Variants of a minibinder against a bacterial 4,5-dioxygenase

The target was a bacterial 4,5-dioxygenase: MDPSIVGWHAHVYYDPAATRDAAAALREGIAAGFPEAVLGRWHDVPVGPHTAAMYQVAFPPALFPGLVPWLALHRGALSILLHPETGRQRADHTRHALWMGPSLPLKAEILPE

The starting minibinder was: QSRFPGHTLALEERIAEIIRRYIRREGARQGPRLGATPASTHDAVAAIVNQVFREDGNNPGSVDVDEIFDAAEALFLEFKQ

In silico complex, binder last:
């Protein structure tokens, strides 16, 4: 029995001292090309399960076929965690997760099942 | 009812308690005003949010990081007024 996917998050990881400008350029492209995506805050200090600086992009499932290939082509060297929203937060960040570029460690154990 | 979408009243009270402890701890650390620099609002709220995750090992529902951060920031700013 598969859970419903009600939305998606992409987390764009960066280093505030080195790659924040690249992350900013990607963020501007998302805003311009995909106005239905919701851009989260810049988190230069890691929060939650994230072990690097990142910002979140929340988007509806209908945006997936447009936004996800665009991210693959435009992200450069940035790592992106792409995960569904199913209500199973730990699973969403682990076995349901997709990575573009090098994967990063996550503190998934702090998330509810 | 919680004052923030996606949050329970219990989570809101938990965040408030963590904020009170944070503020008390930062006051004690900064005792005499020698060499201390106050954390930025973002850094303070980030520390509070990370403590919420550490203490609430089974977060209620599907509450994302930005929703928790927004709630913590709003409450933190209220406590600072």
């Amino acid at each position: 029995m598969d859970p419903s996917i009600v939305g998606w998050h992409a987390h764009v990881y960066y280093d505030p001292a080195a790659t924040r400008d690249a992350a900013a350029a990607l963020r501007e492209g998302i805003a311009a090309g995909f106005p239905e995506a919701v851009l989260g805050r810049w988190h230069d200090v890691p929060v939650g399960p994230h072990t690097a600086a990142m910002y979140q992009v929340a988007f509806p499932p209908a945006l997936f076929p447009g936004l996800v290939p665009w991210l693959a082509l435009h992200r450069g060297a940035l790592s992106i965690l792409l995960h569904p929203e199913t209500g199973r937060q730990r699973a969403d960040h682990t076995r349901h997760a997709l990575w573009m570029g090098p994967s990063l460690p996550l503190k998934a154990e702090i998330l509810p099942e | 009812q919680s004052r923030f979408p996606g949050h329970t009243l219990a989570l809101e009270e938990r965040i408030a308690e963590i904020i009170r402890r944070y503020i008390r701890r930062e006051g004690a650390r900064q005792g005499p005003r020698l060499g201390a620099t106050p954390a930025s609002t973002h850094d303070a709220v980030a520390a509070i949010v990370n403590q919420v995750f550490r203490e609430d090992g089974n977060n209620p529902g599907s509450v994302d990081v930005d929703e928790i951060f927004d709630a913590a920031e709003a409450l933190f700013l209220e406590f600072k007024q």

Every structure and binding effect described here was predicted, and none was measured.

Round one brought p.Asp43Ser/p.Glu73Asp, a variant predicted to lower affinity sharply. In the starting binder, Glu73 formed a salt bridge with the target's Arg41, while Asp43 only grazed the target's Val45. The variant could not be placed reliably on the target. The shorter aspartate may have reached the arginine poorly, but the two mutations were not separated. The start remained the running best.

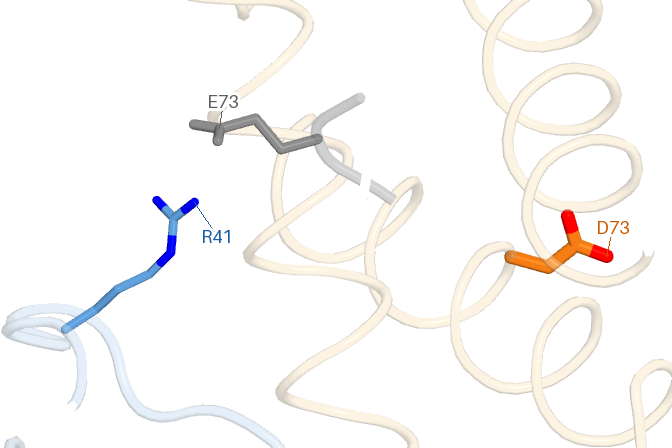
Binder mutation p.Glu73Asp is laid onto the earlier pose, with the old side chain gray, the new one orange and target Arg41 blue. Here and below, any dashes link polar atoms that lie close in one sampled model; the text counts only contacts that most of the models share.

For p.Asn50Gln/p.Phe53Tyr, in round two, binding was expected to be stronger than the running best's. Binder Asn50 had hydrogen-bonded to the backbone of target Pro46 and Gly48. The longer glutamine kept the Gly48 bond and rested against target Val47, while binder Tyr53 covered target Gly48 and Ile110 as phenylalanine had. Extra reach along this loop may have helped, though the credit belonged to the pair. Both were carried forward.

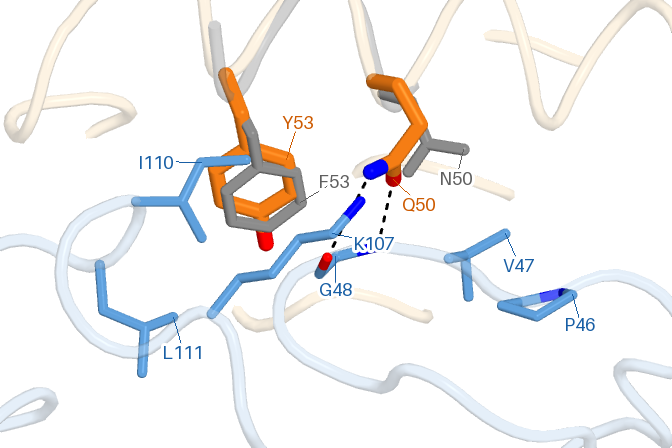
Binder mutations p.Asn50Gln/p.Phe53Tyr appear with target Pro46, Val47, Gly48 and Ile110.

Round three's p.Val63Leu, modelled in complex with the target, seemed a much stronger binder. In the running best, Val63 made only glancing contact with target Gln89. With leucine, the backbone hydrogen bond seen there in the starting design returned, and binder Gln50 settled against target Gly48. Perhaps leucine acted indirectly, by shaping the binder's loop. It was kept.

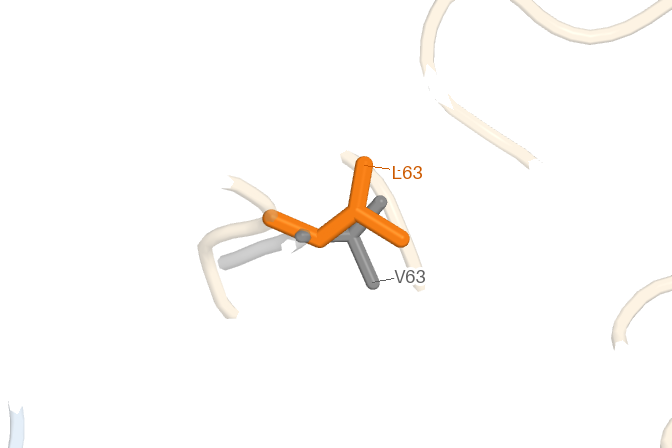
Binder mutation p.Val63Leu is shown with no target residue near enough to draw.

In round four, p.His42Gln/p.Tyr53Phe gave a weaker predicted binder than the running best. Binder His42 had lain against target His43 and hydrogen-bonded to it, whereas glutamine leaned on target Val45. Binder Phe53 held the tyrosine's contacts and added target Leu111. Elsewhere, binder Asp66 met target Gly40, and binder Asn58 left target Pro112. Losing the histidine pairing was a plausible cost, but the tyrosine hydroxyl could also have mattered. Neither mutation was retained.

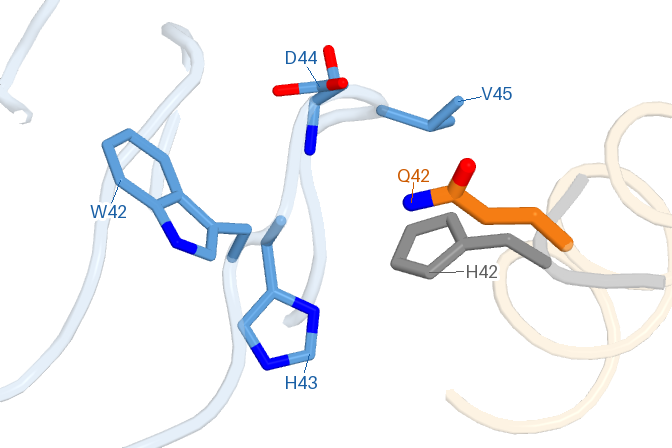
Binder mutation p.His42Gln appears beside target Trp42, His43, Asp44 and Val45.

The computed outcome of p.Thr41Leu/p.Asn58Glu, in round five, was a loss in binding. Binder position 41, in the second helix, had no lasting contact with the target as either threonine or leucine. Further along that helix, Asn58 had rested on target Pro112, and glutamate gave up that contact. This suggested position 58 as the cause, although the pair alone could not establish it. Both were set aside.

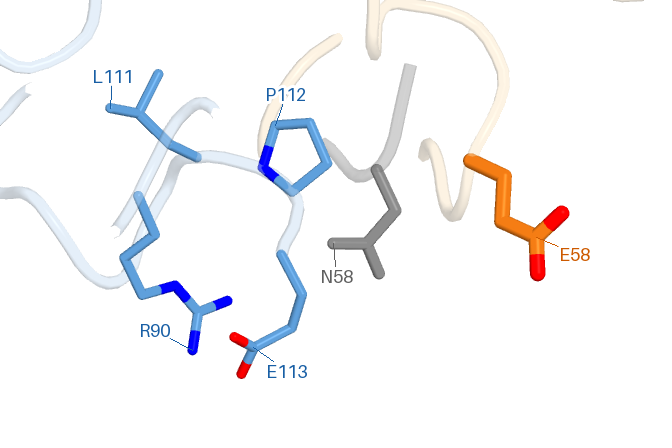
Binder mutation p.Asn58Glu appears with target Arg90, Leu111, Pro112 and Glu113.

Bearing p.Asn58Glu alone, in round six, the binder was predicted to hold the target less strongly. The glutamate scarcely reached target Pro112, so a longer, charged side chain seemed a poorer fit than asparagine. This mutation was therefore enough to do harm without any change at binder position 41, and it was dropped.

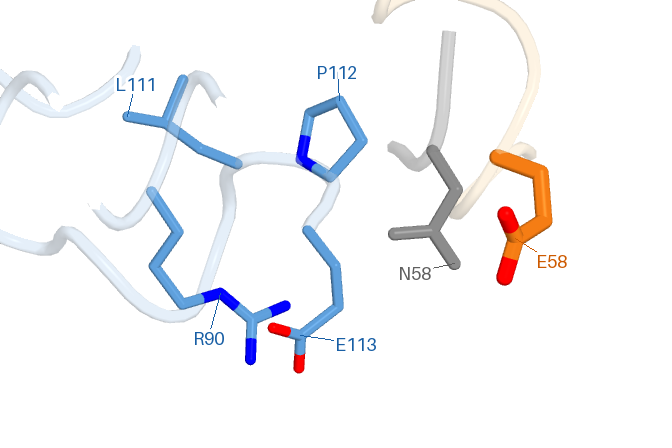
The single binder mutation p.Asn58Glu is shown near target Arg90, Leu111, Pro112 and Glu113.

Round seven's variant, p.Pro60Ile, was predicted to enhance affinity. Pro60, at the end of the binder's second helix, had made no consistent contact with the target. Isoleucine lay against target Pro112, taking over from binder Asn58. A branched hydrocarbon probably suited the nonpolar proline ring better than an amide did, and removing the binder's own proline may also have eased its backbone. Ile60 joined the running best.

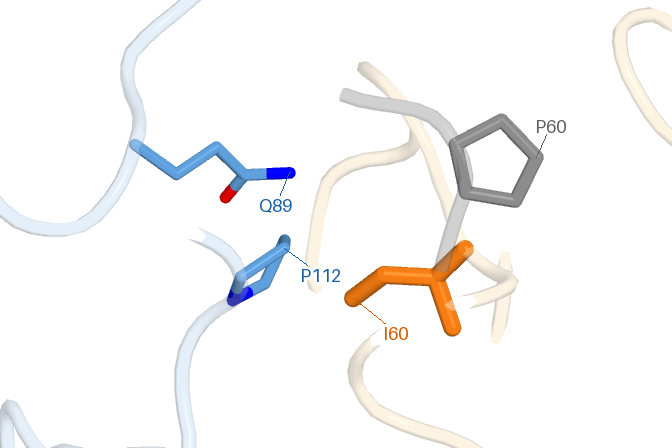
Binder mutation p.Pro60Ile appears with target Gln89 and Pro112.

For p.Leu63Asp/p.Asp70Leu, in round eight, expected binding was far weaker than the running best's. The binder adopted a different pose, and its position 63 lost the backbone hydrogen bond to target Gln89. Binder Leu70 touched target Arg41 and Val47 but could not replace aspartate's salt bridge to the arginine. Either loss might have unseated the binder, and neither mutation went forward.

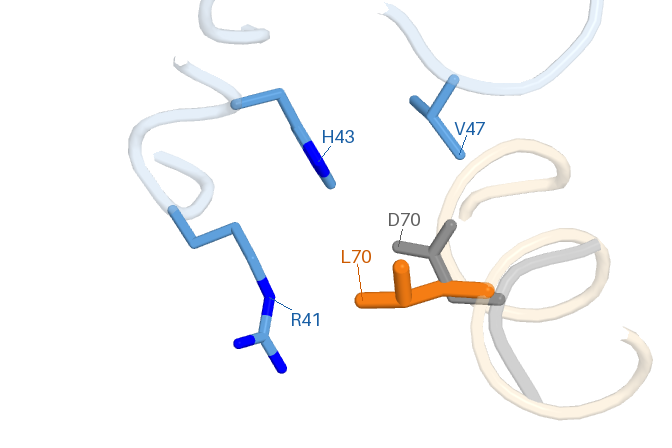
Binder mutation p.Asp70Leu appears with target Arg41, His43 and Val47, the old binder laid onto the new pose.

Modelled on the target in round nine, p.Ala46Val seemed a much weaker binder. Binder Ala46 had just brushed target Val45, Pro46 and Val47. Valine pressed on Val45, and some contacts formed elsewhere, but binder His42 lost its hold on target His43 and binder Gln50 came off target Val47. The likely reading was that a bulkier, branched residue in this close space displaced its neighbours. Alanine stayed.

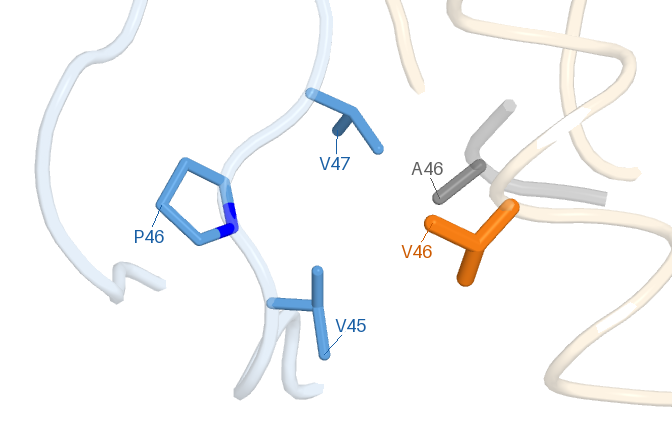
Binder mutation p.Ala46Val is shown facing target Val45, Pro46 and Val47.

The p.Phe69Tyr variant of round ten was a weaker predicted binder than the running best. The ring still lay against target Arg41 and His43 and now reached target Val47, while binder Ala46 met target Val45. However, binder His42 parted from target His43, and binder Val49 from target Val47. Making room for the hydroxyl apparently cost more than it returned, so phenylalanine remained.

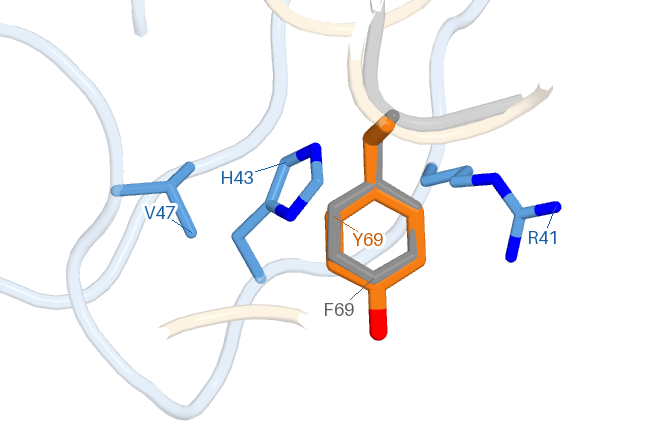
Binder mutation p.Phe69Tyr appears among target Arg41, His43 and Val47.

In round eleven, the predicted result of p.Gly61Ile was a loss in binding. This binder loop position kept its backbone hydrogen bond to target Gln89 and gained contact with target Pro112, and the backbone of binder Ile60 also bonded to Gln89. Yet binder Asp66 lost its bond to the backbone of target Arg41. Glycine may have allowed a loop shape that a side chain strained, and it was retained.

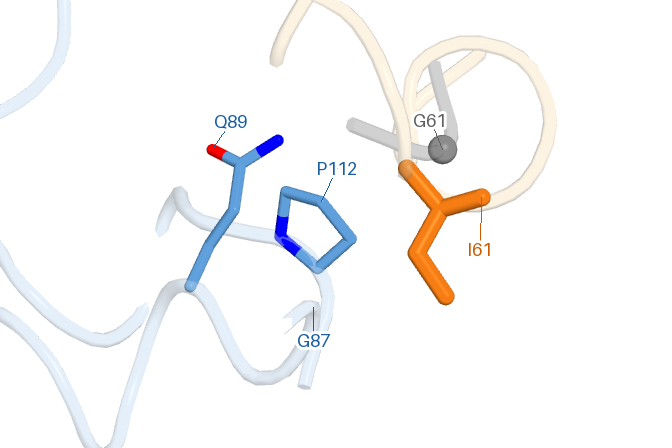
Binder mutation p.Gly61Ile is shown with target Gly87, Gln89 and Pro112.

Carrying p.Tyr53Asp/p.Asp66Trp, in round twelve, the binder was expected to bind far less strongly. Binder Tyr53 had covered target Gly48 and Ile110. Binder Asp66 had sat against target Arg41, hydrogen-bonding to its backbone and to target His43. No dependable pose emerged for the variant. Putting a charge on a nonpolar patch and a large ring in a polar site could each have been damaging, and both mutations were discarded.

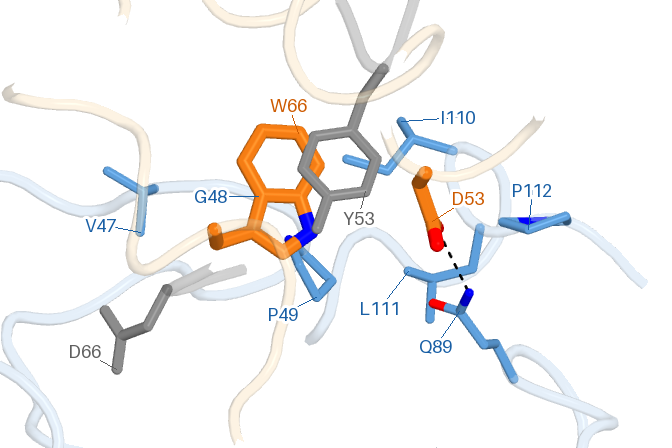
Binder mutations p.Tyr53Asp/p.Asp66Trp appear with target residues including Val47, Gly48, Gln89 and Ile110.

Round thirteen's p.Leu63Phe was computed to lower affinity. The backbone hydrogen bond to target Gln89 survived, but binder Ile60 slipped off target Pro112 and binder Val49 off target Val47, which binder Phe69 now touched. Since leucine fared better than both valine and phenylalanine, size and shape seemed to matter here beyond simple hydrophobicity. Leucine stayed.

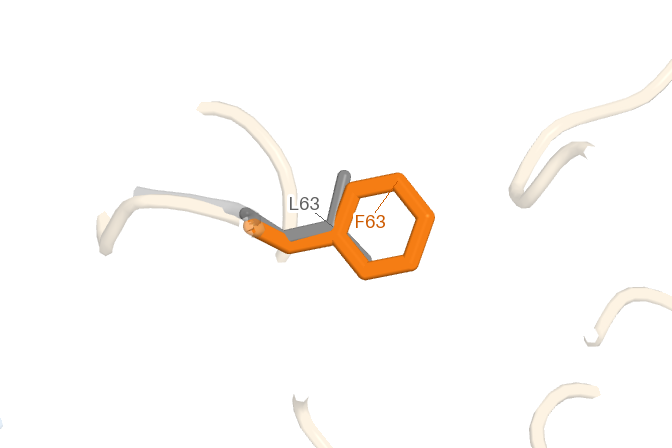
Binder mutation p.Leu63Phe is shown without target residues, none being close enough to draw.

For p.Tyr53Ser/p.Gly61His, in round fourteen, binding was predicted to be far weaker than the running best's. Serine left the tyrosine's place on target Gly48 and Ile110, and binder His61 met Ile110 as the pose shifted. New contacts arose, including a backbone bond from binder Ser62 to target Gln89, but binder His42 and Val49 lost their partners. The missing ring and the altered loop could both have contributed. Neither mutation was kept.

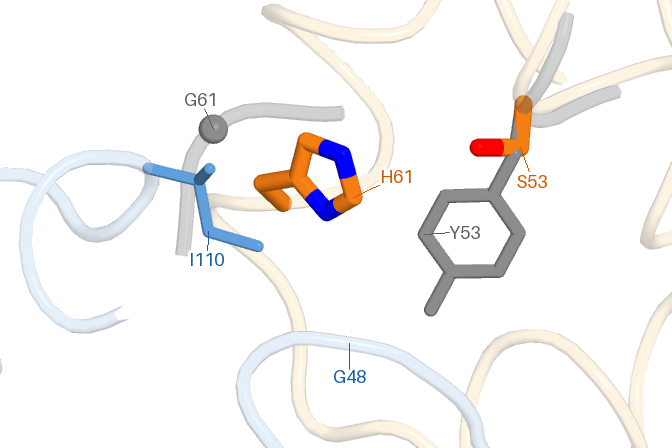
Binder mutations p.Tyr53Ser/p.Gly61His appear with target Gly48 and Ile110, the old binder laid onto the new pose.

Round fifteen's p.His7Phe, modelled in the complex, seemed about the same as the running best in binding. This binder loop position had no persistent target contact with either side chain. At the interface, target Val47 exchanged binder Val49 for binder Phe69, with little apparent consequence. The running best kept His7.

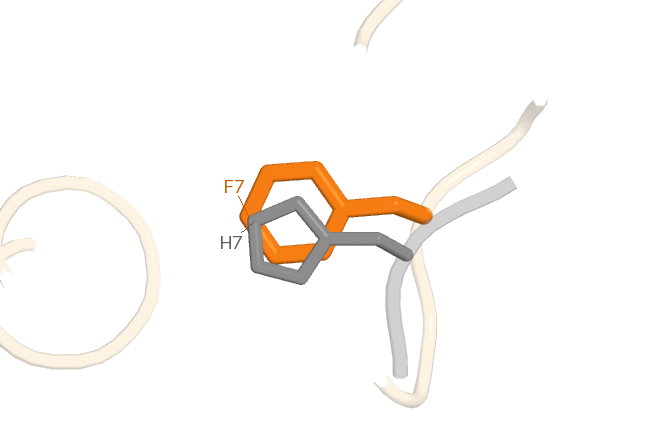
Binder mutation p.His7Phe is shown with no target residue within drawing range.

The p.Asp43Ala/p.Asp66Gly variant, in round sixteen, was a far weaker predicted binder than the running best. Neither new residue engaged the target, and binder Asp64 also lost its hydrogen bond to target Gln56. Binder Asp43 had only skimmed target Val45, whereas binder Asp66 had bonded to target Arg41 and His43. That made position 66 the likelier cause, especially as glycine tends to loosen a helix, but it was not isolated. Both aspartates remained.

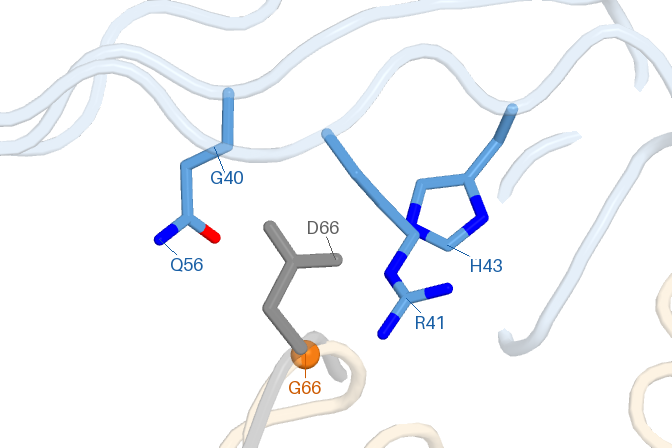
Binder mutation p.Asp66Gly appears with target Gly40, Arg41, His43 and Gln56.

In round seventeen, the computed effect of p.Asp66Ala/p.Phe69Asn was a large loss in binding. Both original residues had reached from the binder's third helix to target Arg41 and His43. The variant had no trustworthy placement from which to read contacts. Presumably alanine could not supply the carboxylate's hydrogen bonds, nor asparagine the ring's broad surface. The pair was set aside.

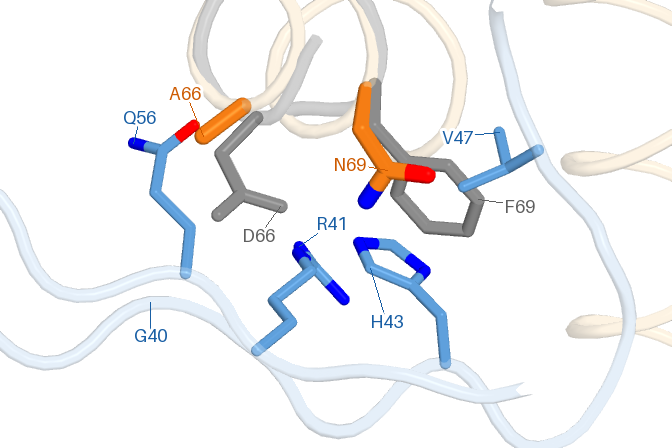
Binder mutations p.Asp66Ala/p.Phe69Asn are laid onto the earlier pose beside target Gly40, Arg41, His43, Val47 and Gln56.

With p.Gly61Arg, in round eighteen, the binder was predicted to bind less strongly. The backbone bond to target Gln89 persisted, and binder Ile60 gained its own, so the contacts did not explain the result. As with isoleucine at position 61, the cost may have lain in losing glycine's backbone freedom. Glycine stayed.

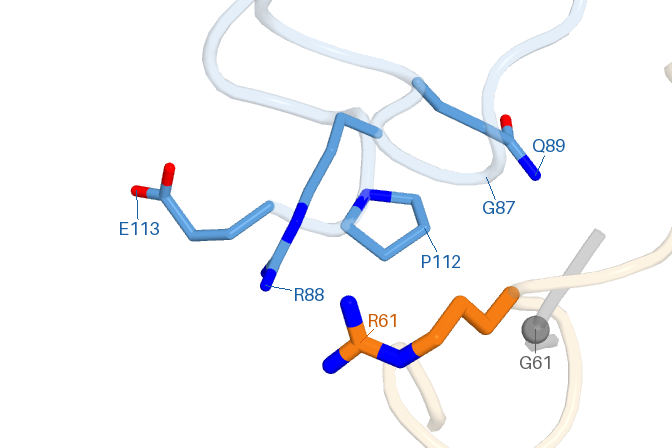
Binder mutation p.Gly61Arg is shown near target Gly87, Arg88, Gln89, Pro112 and Glu113.

Round nineteen's p.Val49Ala/p.Phe69Gln was predicted to lower affinity greatly. Binder Val49 had rested on target Val47, and binder Phe69 on target Arg41 and His43, but the variant's position on the target was uncertain. Both mutations removed nonpolar surface, a plausible cause that could not be divided between them. Neither was adopted.

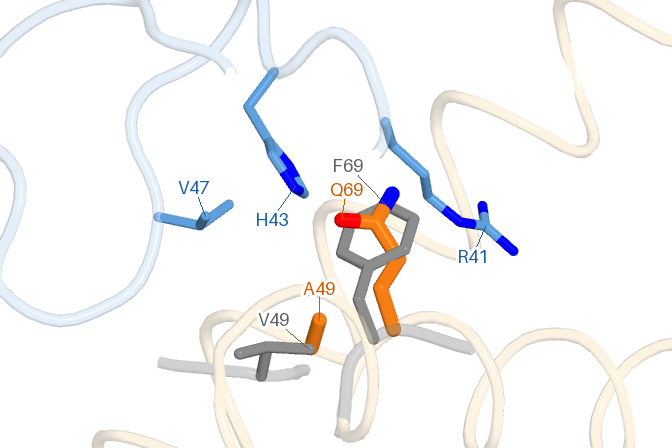
Binder mutations p.Val49Ala/p.Phe69Gln appear with target Arg41, His43 and Val47.

The best design overall was the one from round seven, carrying p.Asn50Gln/p.Phe53Tyr/p.Pro60Ile/p.Val63Leu. Its interface was modelled with confidence, and its predicted binding was far better than the start's.

Its sequence was: QSRFPGHTLALEERIAEIIRRYIRREGARQGPRLGATPASTHDAVAAIVQQVYREDGNNIGSLDVDEIFDAAEALFLEFKQ

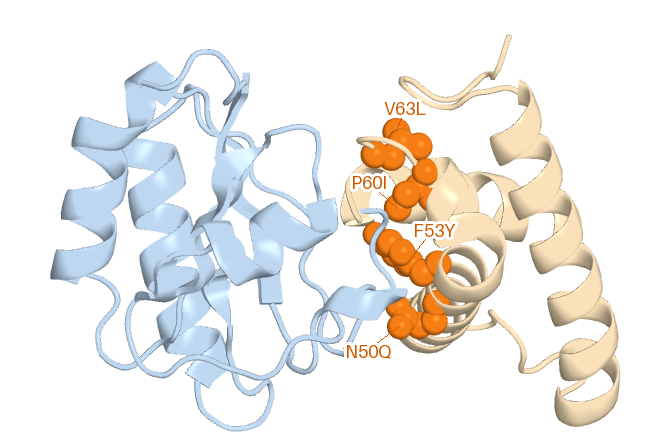
The whole final complex shows the target in pale blue and the binder in pale orange, with side chains that differ from the start as orange spheres.

So what did this target want from a binder? Around target Arg41 and His43, the predictions favored acidic side chains alongside rings. The binder supplied Asp66 for hydrogen bonds, Asp70 and Glu73 for salt bridges, Phe69 for packing and His42 as a partner for the target's histidine. Several of these were changed only in pairs, so their individual weights remained uncertain.

Along target Val47, Gly48, Ile110 and Pro112, the predictions favored well-fitted, largely nonpolar packing from binder Val49, Tyr53 and Ile60, with Gln50 bonding to the target's backbone and a small alanine at binder position 46. Target Gln89 was held by the backbone of the binder's loop, which did best with Gly61 and Leu63. Binder Asp64, against target His9 and Gln56, and binder Val65, on target Val47, completed the interface but were never varied.

The predictions disfavored variants that stripped or shortened the third helix's acidic side chains, or replaced the rings at binder positions 53 and 69 with smaller polar residues. They also disfavored glutamate at 58, added bulk at 46 or 61, phenylalanine at 63 and tyrosine at 69. New contacts alone were a poor guide, since several variants gained them and were still predicted to bind more weakly.